Shaping a minibinder against an HK97 gp10 family phage protein

How can a small protein cover both greasy helical surfaces and the exposed edge of a β-strand? Nonpolar side chains need shelter from water, while the strand edge needs backbone hydrogen bond partners. This is the problem posed by the site on our target, an HK97 gp10 family phage protein from Hyphomicrobiales, and our binder brings two strands and two helices to it.

Target sequence: MADFLSQVTDWVRETEGRIKAAFQESAQRVIEDMQRRVPVDTGFLRASLQVSNTVPVPADRSANEGTAYTYNPNAAALVIAGAKIGSTLYASYTAVYAARVNYGFVGTDALGRTYNQQGRHFIELALQRWPQIVDEVCRDLQSHVTGSR

Starting binder: FSARILKPDNGSPTPTFAFRPGDGTFELLEQELAREFREELKELEELDLSEEELEERKRILKEAFERLMKKFEEADQ

The two are predicted to dock like this:
């Protein structure tokens, strides 16, 4: 009986670990996919990515273009590493113009000038890959365990 | 895991990718967990256990399995 209870406890612990690893690795990979697709000019848009485990980070109206910016992936990695099974992670591009770049803009300004900016859809393209990314991660984790035999 | 994009009127004024548990995303892990559970039940039945001890072990294993499956349902707590 005691040996069986220990085996069940280990199975639960190992399973929870696999679920957590799959979520965390999938989140890392889709963020990397978005970061590869996002347009880079000064680097501000790409660097504006903020990851949160509570609420989406709001737009940062205090920041300006005109300076080269570097994305620091360590902050996002720390939030992802702290994620629990069942929690929601939010990866937000906080540049005030991010929605216009991703979705595009069609409109007329007060001077009557017409704009038809094509959306770059960098976040939608990453979403299209999400099921494939999760499948790849799950297979990689399963293959690692099997290969260790 | 499910993933979706939050639109400005859905609580984010900026493009946001939300990662949360949902239908189908965990499907491979759920299938693997269910297979492992069935294999452990089969191994228990192959042991020469009393009927009473077999049922107790099955109850313990089933409770653990149900606890794990609940993890997929606790996304909005």
């Amino acid at each position: 009986m005691a040996d069986f209870l220990s085996q069940v406890t280990d199975w639960v612990r190992e399973t929870e670990g696999r679920i957590k690893a799959a979520f965390q690795e999938s989140a890392q990979r889709v963020i990397e996919d978005m970061q590869r697709r996002v347009p880079v000019d000064t680097g501000f848009l790409r660097a504006s990515l903020q990851v949160s485990n509570t609420v989406p980070v709001p737009a940062d109206r205090s920041a300006n273009e005109g300076t080269a910016y570097t994305y620091n992936p360590n902050a996002a990695a720390l939030v992802i590493a702290g994620a629990k099974i069942g929690s929601t992670l939010y990866a937000s591009y906080t540049a005030v113009y991010a929605a216009r770049v991703n979705y595009g803009f069609v409109g007329t300004d007060a001077l009557g000038r017409t704009y038809n900016q094509q959306g770059r859809h960098f976040i939608e393209l990453a979403l299209q890959r999400w099921p494939q990314i999760v499948d790849e991660v799950c297979r990689d984790l399963q293959s690692h365990v099997t290969g260790s035999r | 895991f499910s993933a979706r994009i939050l639109k400005p009127d859905n609580g984010s004024p900026t493009p946001t990718f939300a990662f949360r548990p949902g239908d189908g995303t965990f499907e491979l892990l759920e299938q693997e967990l269910a297979r492992e559970f069935r294999e452990e039940l089969k191994e228990l039945e192959e042991l020469d256990l009393s009927e009473e001890e077999l049922e107790e072990r099955k109850r313990i294993l089933k409770e653990a399995f149900e606890r794990l499956m609940k993890k997929f349902e606790e996304a909005d707590q």

All structures and outcomes here are computational predictions of the interface, and none has been measured by experiment. Each round alters the baseline, the best design so far, and is compared with it. Substituted residues always belong to the binder, and the residues they touch belong to the target.

1. Problem: In the binder's second helix, L68 rests on target W11, V12 and T15, E74 grazes G86, and R67 has no lasting contact. What does R67→Q/L68→K/E74→D do? Solution: The calculation strongly disfavors it and finds no reliable bound arrangement. Placing a charged lysine against a largely nonpolar patch is a plausible cause, though the three substitutions cannot be separated.

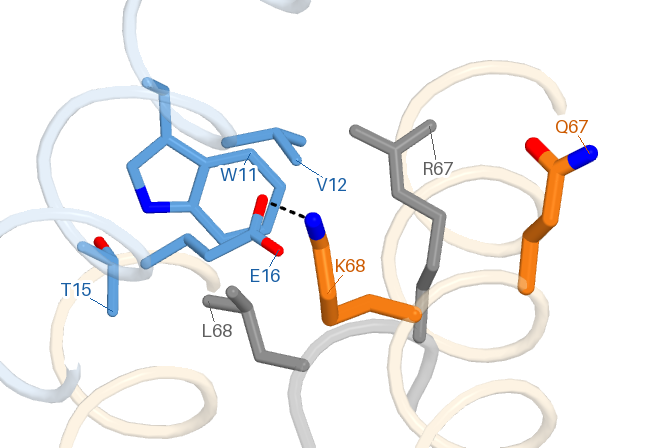
L68→K and R67→Q near target W11, V12, T15 and E16, with old side chains in gray, new ones in orange and target residues in blue. Each close-up shows one of several predicted models, with close polar atoms joined by dashes; the text counts only contacts that most of the models share.

2. Problem: On the second strand, T16 touches target P56, Y90 and S92, hydrogen bonding to the last, and F19 lies against F23, A27, V30, I31 and L89. E40, in the first helix, has no regular partner. How does T16→A/F19→L/E40→M fare? Solution: It is favored and becomes the baseline. A16 retains only packing on S92. L19 keeps the backbone bond to L89, gives up I31 and reaches W130, while M40 settles on W11. Extra nonpolar cover for these tryptophans may explain the gain, but no substitution earns individual credit.

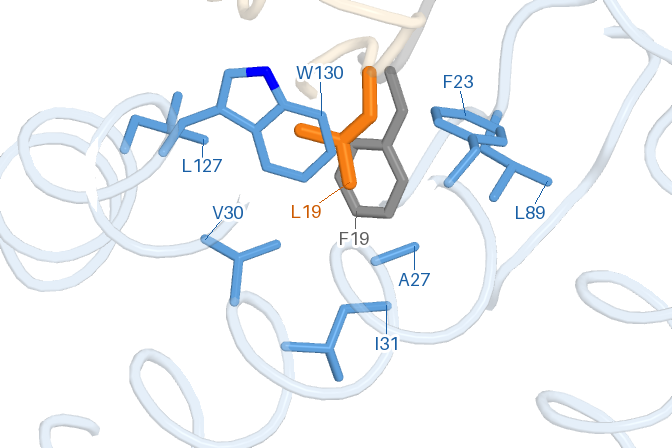
F19→L among target F23, A27, V30, I31, L89 and W130.

3. Problem: F65, in the second helix, leans on target W11. What follows from F65→P? Solution: The calculation disfavors the change. Proline makes no lasting contact, and binder E36, F37 and L61 also stop packing on W11. Lacking a backbone NH, proline probably distorts the helix and loosens the whole cluster.

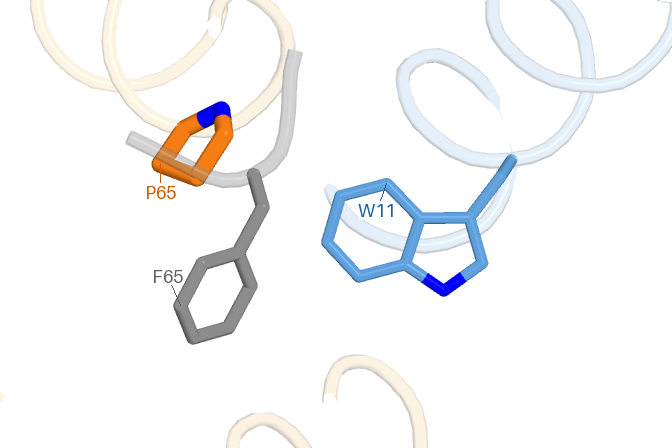
F65→P beside target W11.

4. Problem: Loop residue P21 touches target F23, while F65 and F72 of the second helix touch W11 and I19, respectively. What is the effect of P21→Y/F65→I/F72→Y? Solution: This set is disfavored. Y21 spreads over I19, K20, F23 and A83 through I85 and adds hydrogen bonds, I65 still meets W11, and Y72 adds E16 and I85. However, binder F26 loses A22, V134 and C138, so the new contacts may come at the expense of the first helix's seating.

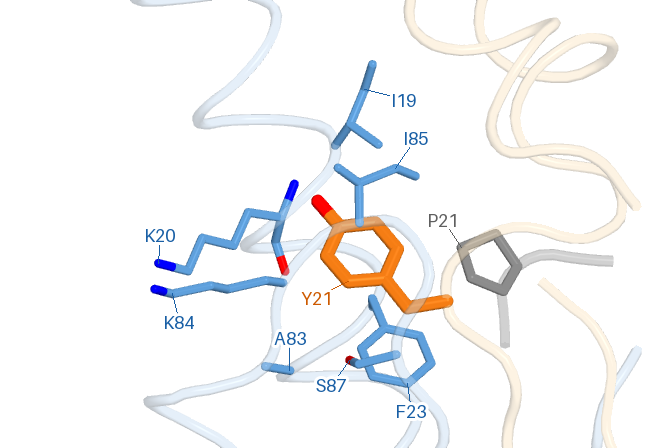
P21→Y near target I19, K20, F23, K84 and I85, with the old binder overlaid on the new pose.

5. Problem: In the binder's helices, L29 touches target C138, E36 hydrogen bonds to W11 and forms a salt bridge with R18, and R57 lies against M1 and F4. How is L29→I/E36→W/R57→W judged? Solution: It is heavily disfavored, and no dependable pose emerges. Tryptophan cannot reproduce the glutamate's salt bridge, and two bulky rings may crowd the helices, but the culprit remains uncertain.

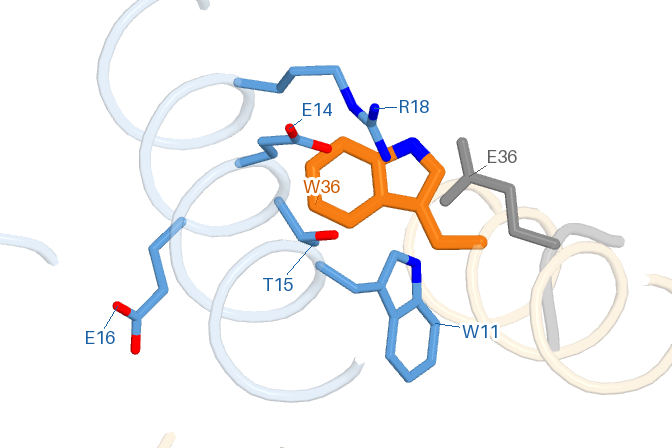
E36→W near target W11, T15 and R18, with the variant overlaid on the earlier pose.

6. Problem: Strand residue L19 touches target F23, A27, V30 and W130. In the first helix, M40 meets W11 and L44 meets F4. What happens with L19→F/M40→F/L44→F? Solution: The calculation disfavors it by a wide margin. All three rings find partners, with F19 regaining I31 and F40 adding Q7, yet binder F26 loses A22, V134 and C138. The combined bulk may shift the first helix, although the contacts hardly account for so large a drop.

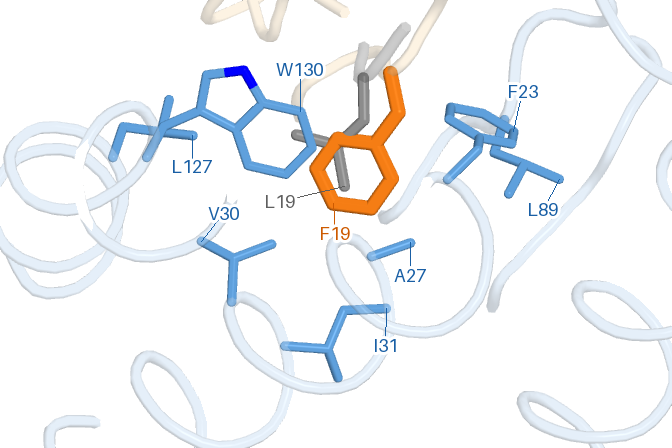
L19→F among target F23, A27, V30, I31, L89 and W130.

7. Problem: Terminal F1 has no stable partner in the baseline. Strand residue F17 touches target M34, A91, I123 and L127, and F26, in the first helix, touches I19, A22, V134 and C138. Where does F1→N/F17→V/F26→Y lead? Solution: To a favored design, which becomes the baseline. N1 brushes W130, V17 loses I123 but keeps the backbone bond to A91, and Y26 retains I19 and A22. These shrinking contacts do not explain the gain. Valine's preference for strands, or the removal of an idle greasy ring, may contribute.

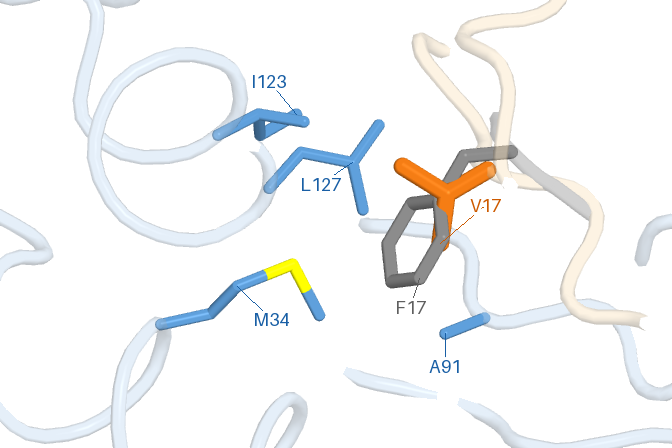
F17→V beside target M34, A91, I123 and L127.

8. Problem: Loop residue G11 has no regular contact. In the second helix, L61 packs against target W11, and A75 grazes I19, I85 and G86. What comes of G11→E/L61→D/A75→W? Solution: The result is strongly disfavored. W75 presses more fully on the same neighbors and E11 skims P56, but D61 leaves W11 and only brushes V8. A carboxylate in this nonpolar cluster is a likely liability, though crowding by W75 could also matter.

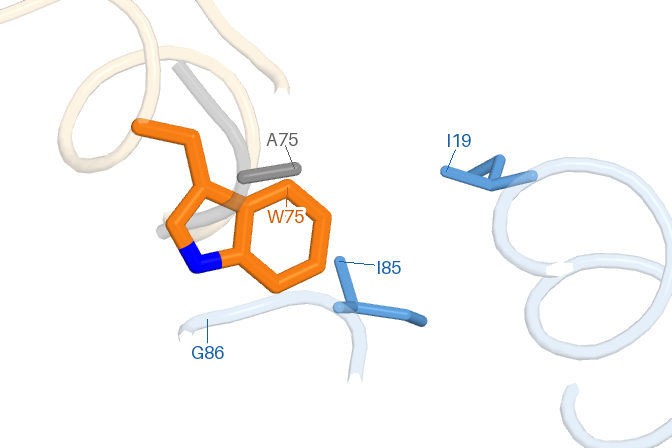
A75→W against target I19, I85 and G86.

9. Problem: E53, in the second helix, just reaches target M1. Does E53→Y matter? Solution: The calculation is essentially indifferent, and the baseline stays. Tyrosine finds no lasting partner, which suggests that this position lies outside the useful interface.

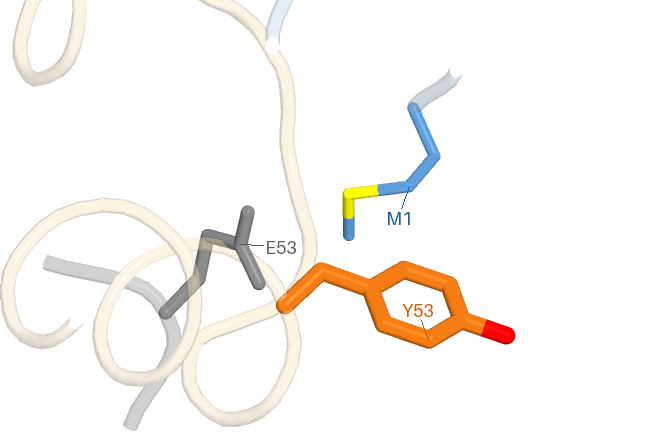
E53→Y near target M1.

10. Problem: P15, just before the second strand, forms a backbone bond with target Y93 and touches A98, A99, Y103 and I123. L19 meets A27, V30 and W130, and L29 meets C138. How does P15→A/L19→R/L29→V compare? Solution: It comes out about level and is not kept, but the pose moves. A15 takes over contacts with M34, L127 and the A91 backbone, R19 only skims I19, F23 and I85, and V29 stays on C138. The strand appears to slide, perhaps sparing the arginine from burial.

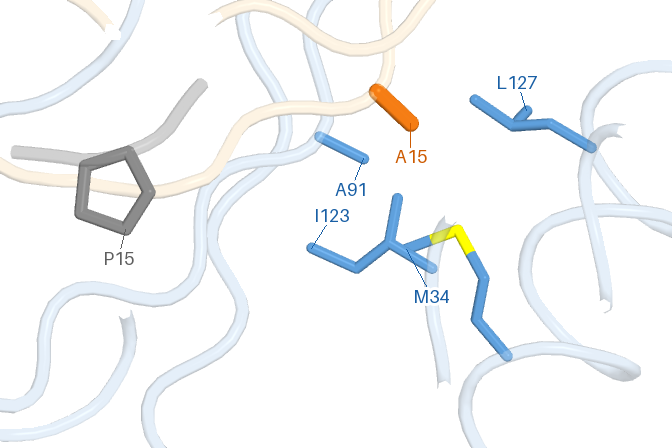
P15→A near target M34, A91, I123 and L127, with the old binder overlaid on the new pose.

11. Problem: L61, in the second helix, still rests on target W11. What does L61→A do? Solution: The verdict hardly changes, so leucine stays. Alanine only brushes F4 and W11, while binder M40 picks up F4. A large side chain seems dispensable here, so any harm from aspartate in round 8 more likely reflects its charge or poor helix preference than lost bulk.

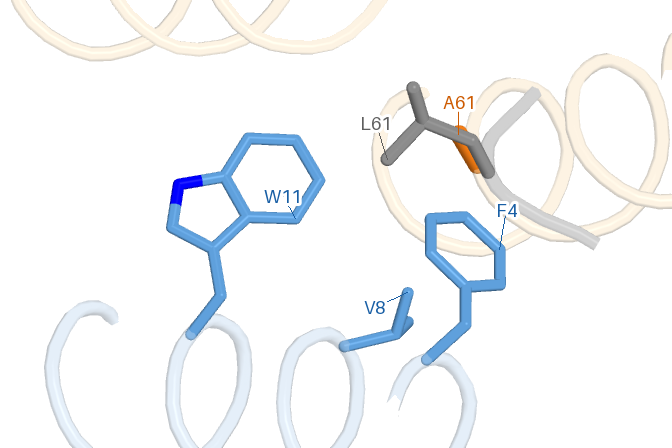
L61→A near target F4, V8 and W11.

12. Problem: Loop residue G11 lacks a partner, strand residue A16 touches target S92, and helical M40 touches Q7 and W11. What is the verdict on G11→E/A16→R/M40→F? Solution: It is neither favored nor disfavored, and the baseline stands. E11 stays unengaged, R16 moves to P56, and F40 adds F4 and V8, while binder V17 loses packing on M34 and A91. Gains and losses may cancel. E11 and F40 are tolerated here, so neither is a sufficient explanation for the drops in rounds 8 and 6.

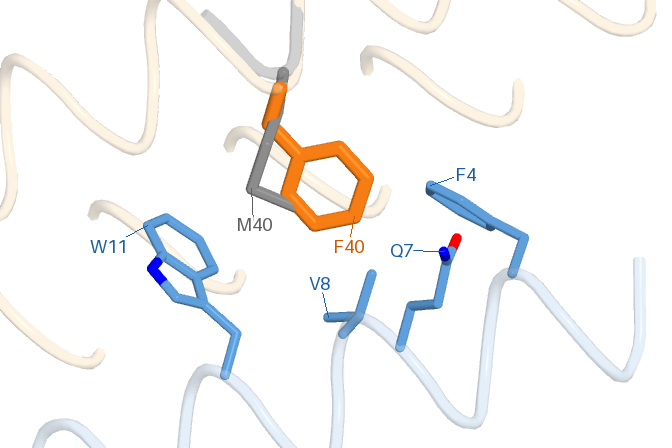
M40→F among target F4, Q7, V8 and W11.

13. Problem: Across the two helices, Y26 touches target I19 and A22, M40 touches Q7 and W11, and F72 touches T15 and I19. How does Y26→P/M40→S/F72→H fare? Solution: The calculation disfavors it. P26 turns to V134 and C138, and neither S40 nor H72 holds a contact. Smaller or more polar side chains probably leave the target's first helix less well covered, though the blame cannot be divided.

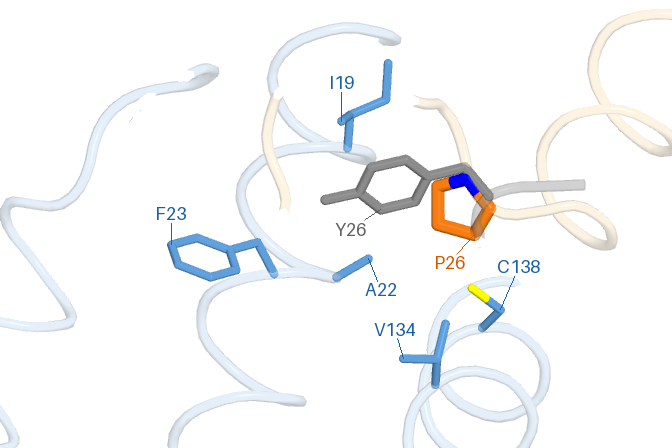
Y26→P near target I19, A22, F23, V134 and C138.

14. Problem: L29, in the first helix, touches target C138. What results from L29→W? Solution: This substitution is favored and enters the baseline. Tryptophan keeps C138, adds R18, A22, L141 and Q142, and hydrogen bonds to Q142, although binder L28 loses its contacts nearby. The indole seems to bridge two target helices across a gap that leucine, or the isoleucine and valine tried earlier, would be too short to span.

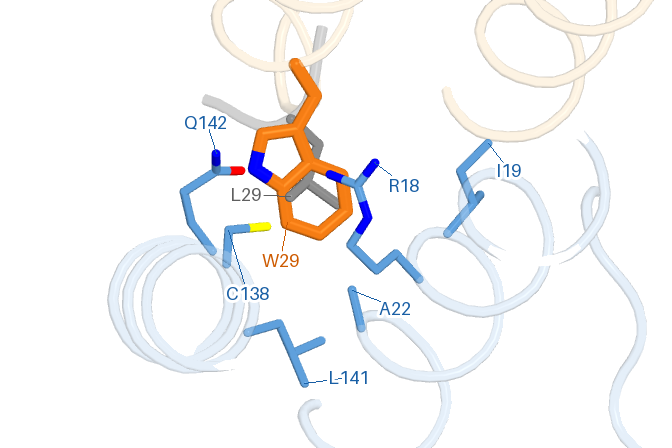
L29→W between target R18, A22, C138, L141 and Q142.

15. Problem: One helical turn away, T25 touches target V134. What about T25→F? Solution: The calculation sees little difference, and threonine stays. F25 adds I19, A22 and C138, but binder Y26 gives up its packing and hydrogen bond with I19 and moves toward I85 and G86. The two rings may be competing for one surface.

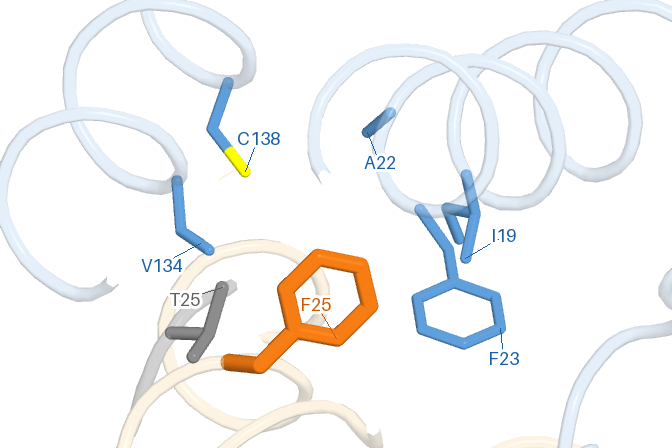
T25→F near target I19, A22, V134 and C138.

16. Problem: K71, in the second helix, lies against target E16 and I85. What does K71→L change? Solution: The outcome is practically a tie, and lysine stays. Leucine touches the same residues, suggesting that a hydrocarbon stretch serves here without a positive charge.

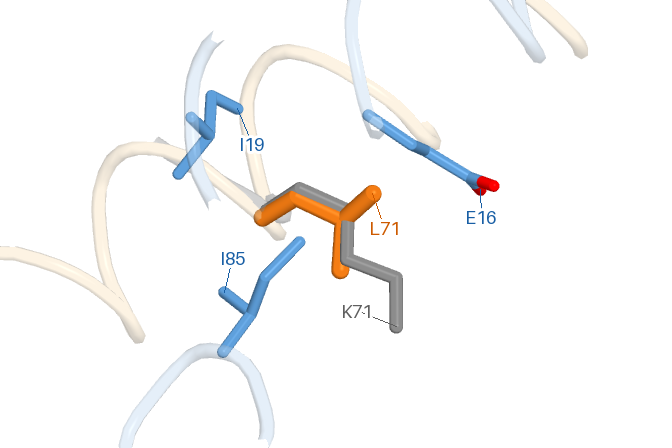
K71→L near target E16, I19 and I85.

The best design is the baseline from round 14, carrying F1→N/T16→A/F17→V/F19→L/F26→Y/L29→W/E40→M. The calculation strongly favors it over the start and predicts its interface with confidence.

Final binder: NSARILKPDNGSPTPAVALRPGDGTYELWEQELAREFREMLKELEELDLSEEELEERKRILKEAFERLMKKFEEADQ

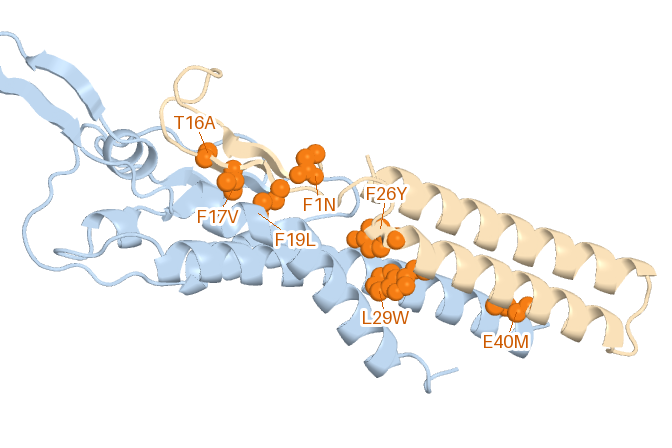
The final complex, with the target in pale blue, the binder in pale orange and side chains that differ from the start as orange spheres.

What does this target want? The predictions favor a strand paired through binder positions 15, 17 and 19 with the backbone of target Y93, A91 and L89, with moderately sized nonpolar side chains such as valine at 17 and leucine at 19. They favor nonpolar cover around target W11, supplied by binder L33, F37, M40, F65 and L68, with E36 adding a hydrogen bond. Binder Y26 and F72 provide aromatic cover for target I19. The clearest single gain is tryptophan at 29, reaching from target A22 to Q142.

Binder positions 25, 53, 61 and 71 accept the single substitutions tried without predicted benefit. The predictions argue against proline at 65 and, less directly, against charge at 61 or 68, loss of E36, polar replacements at 40 and 72, and several bulky additions at once. A new contact seems to help only when it costs little elsewhere.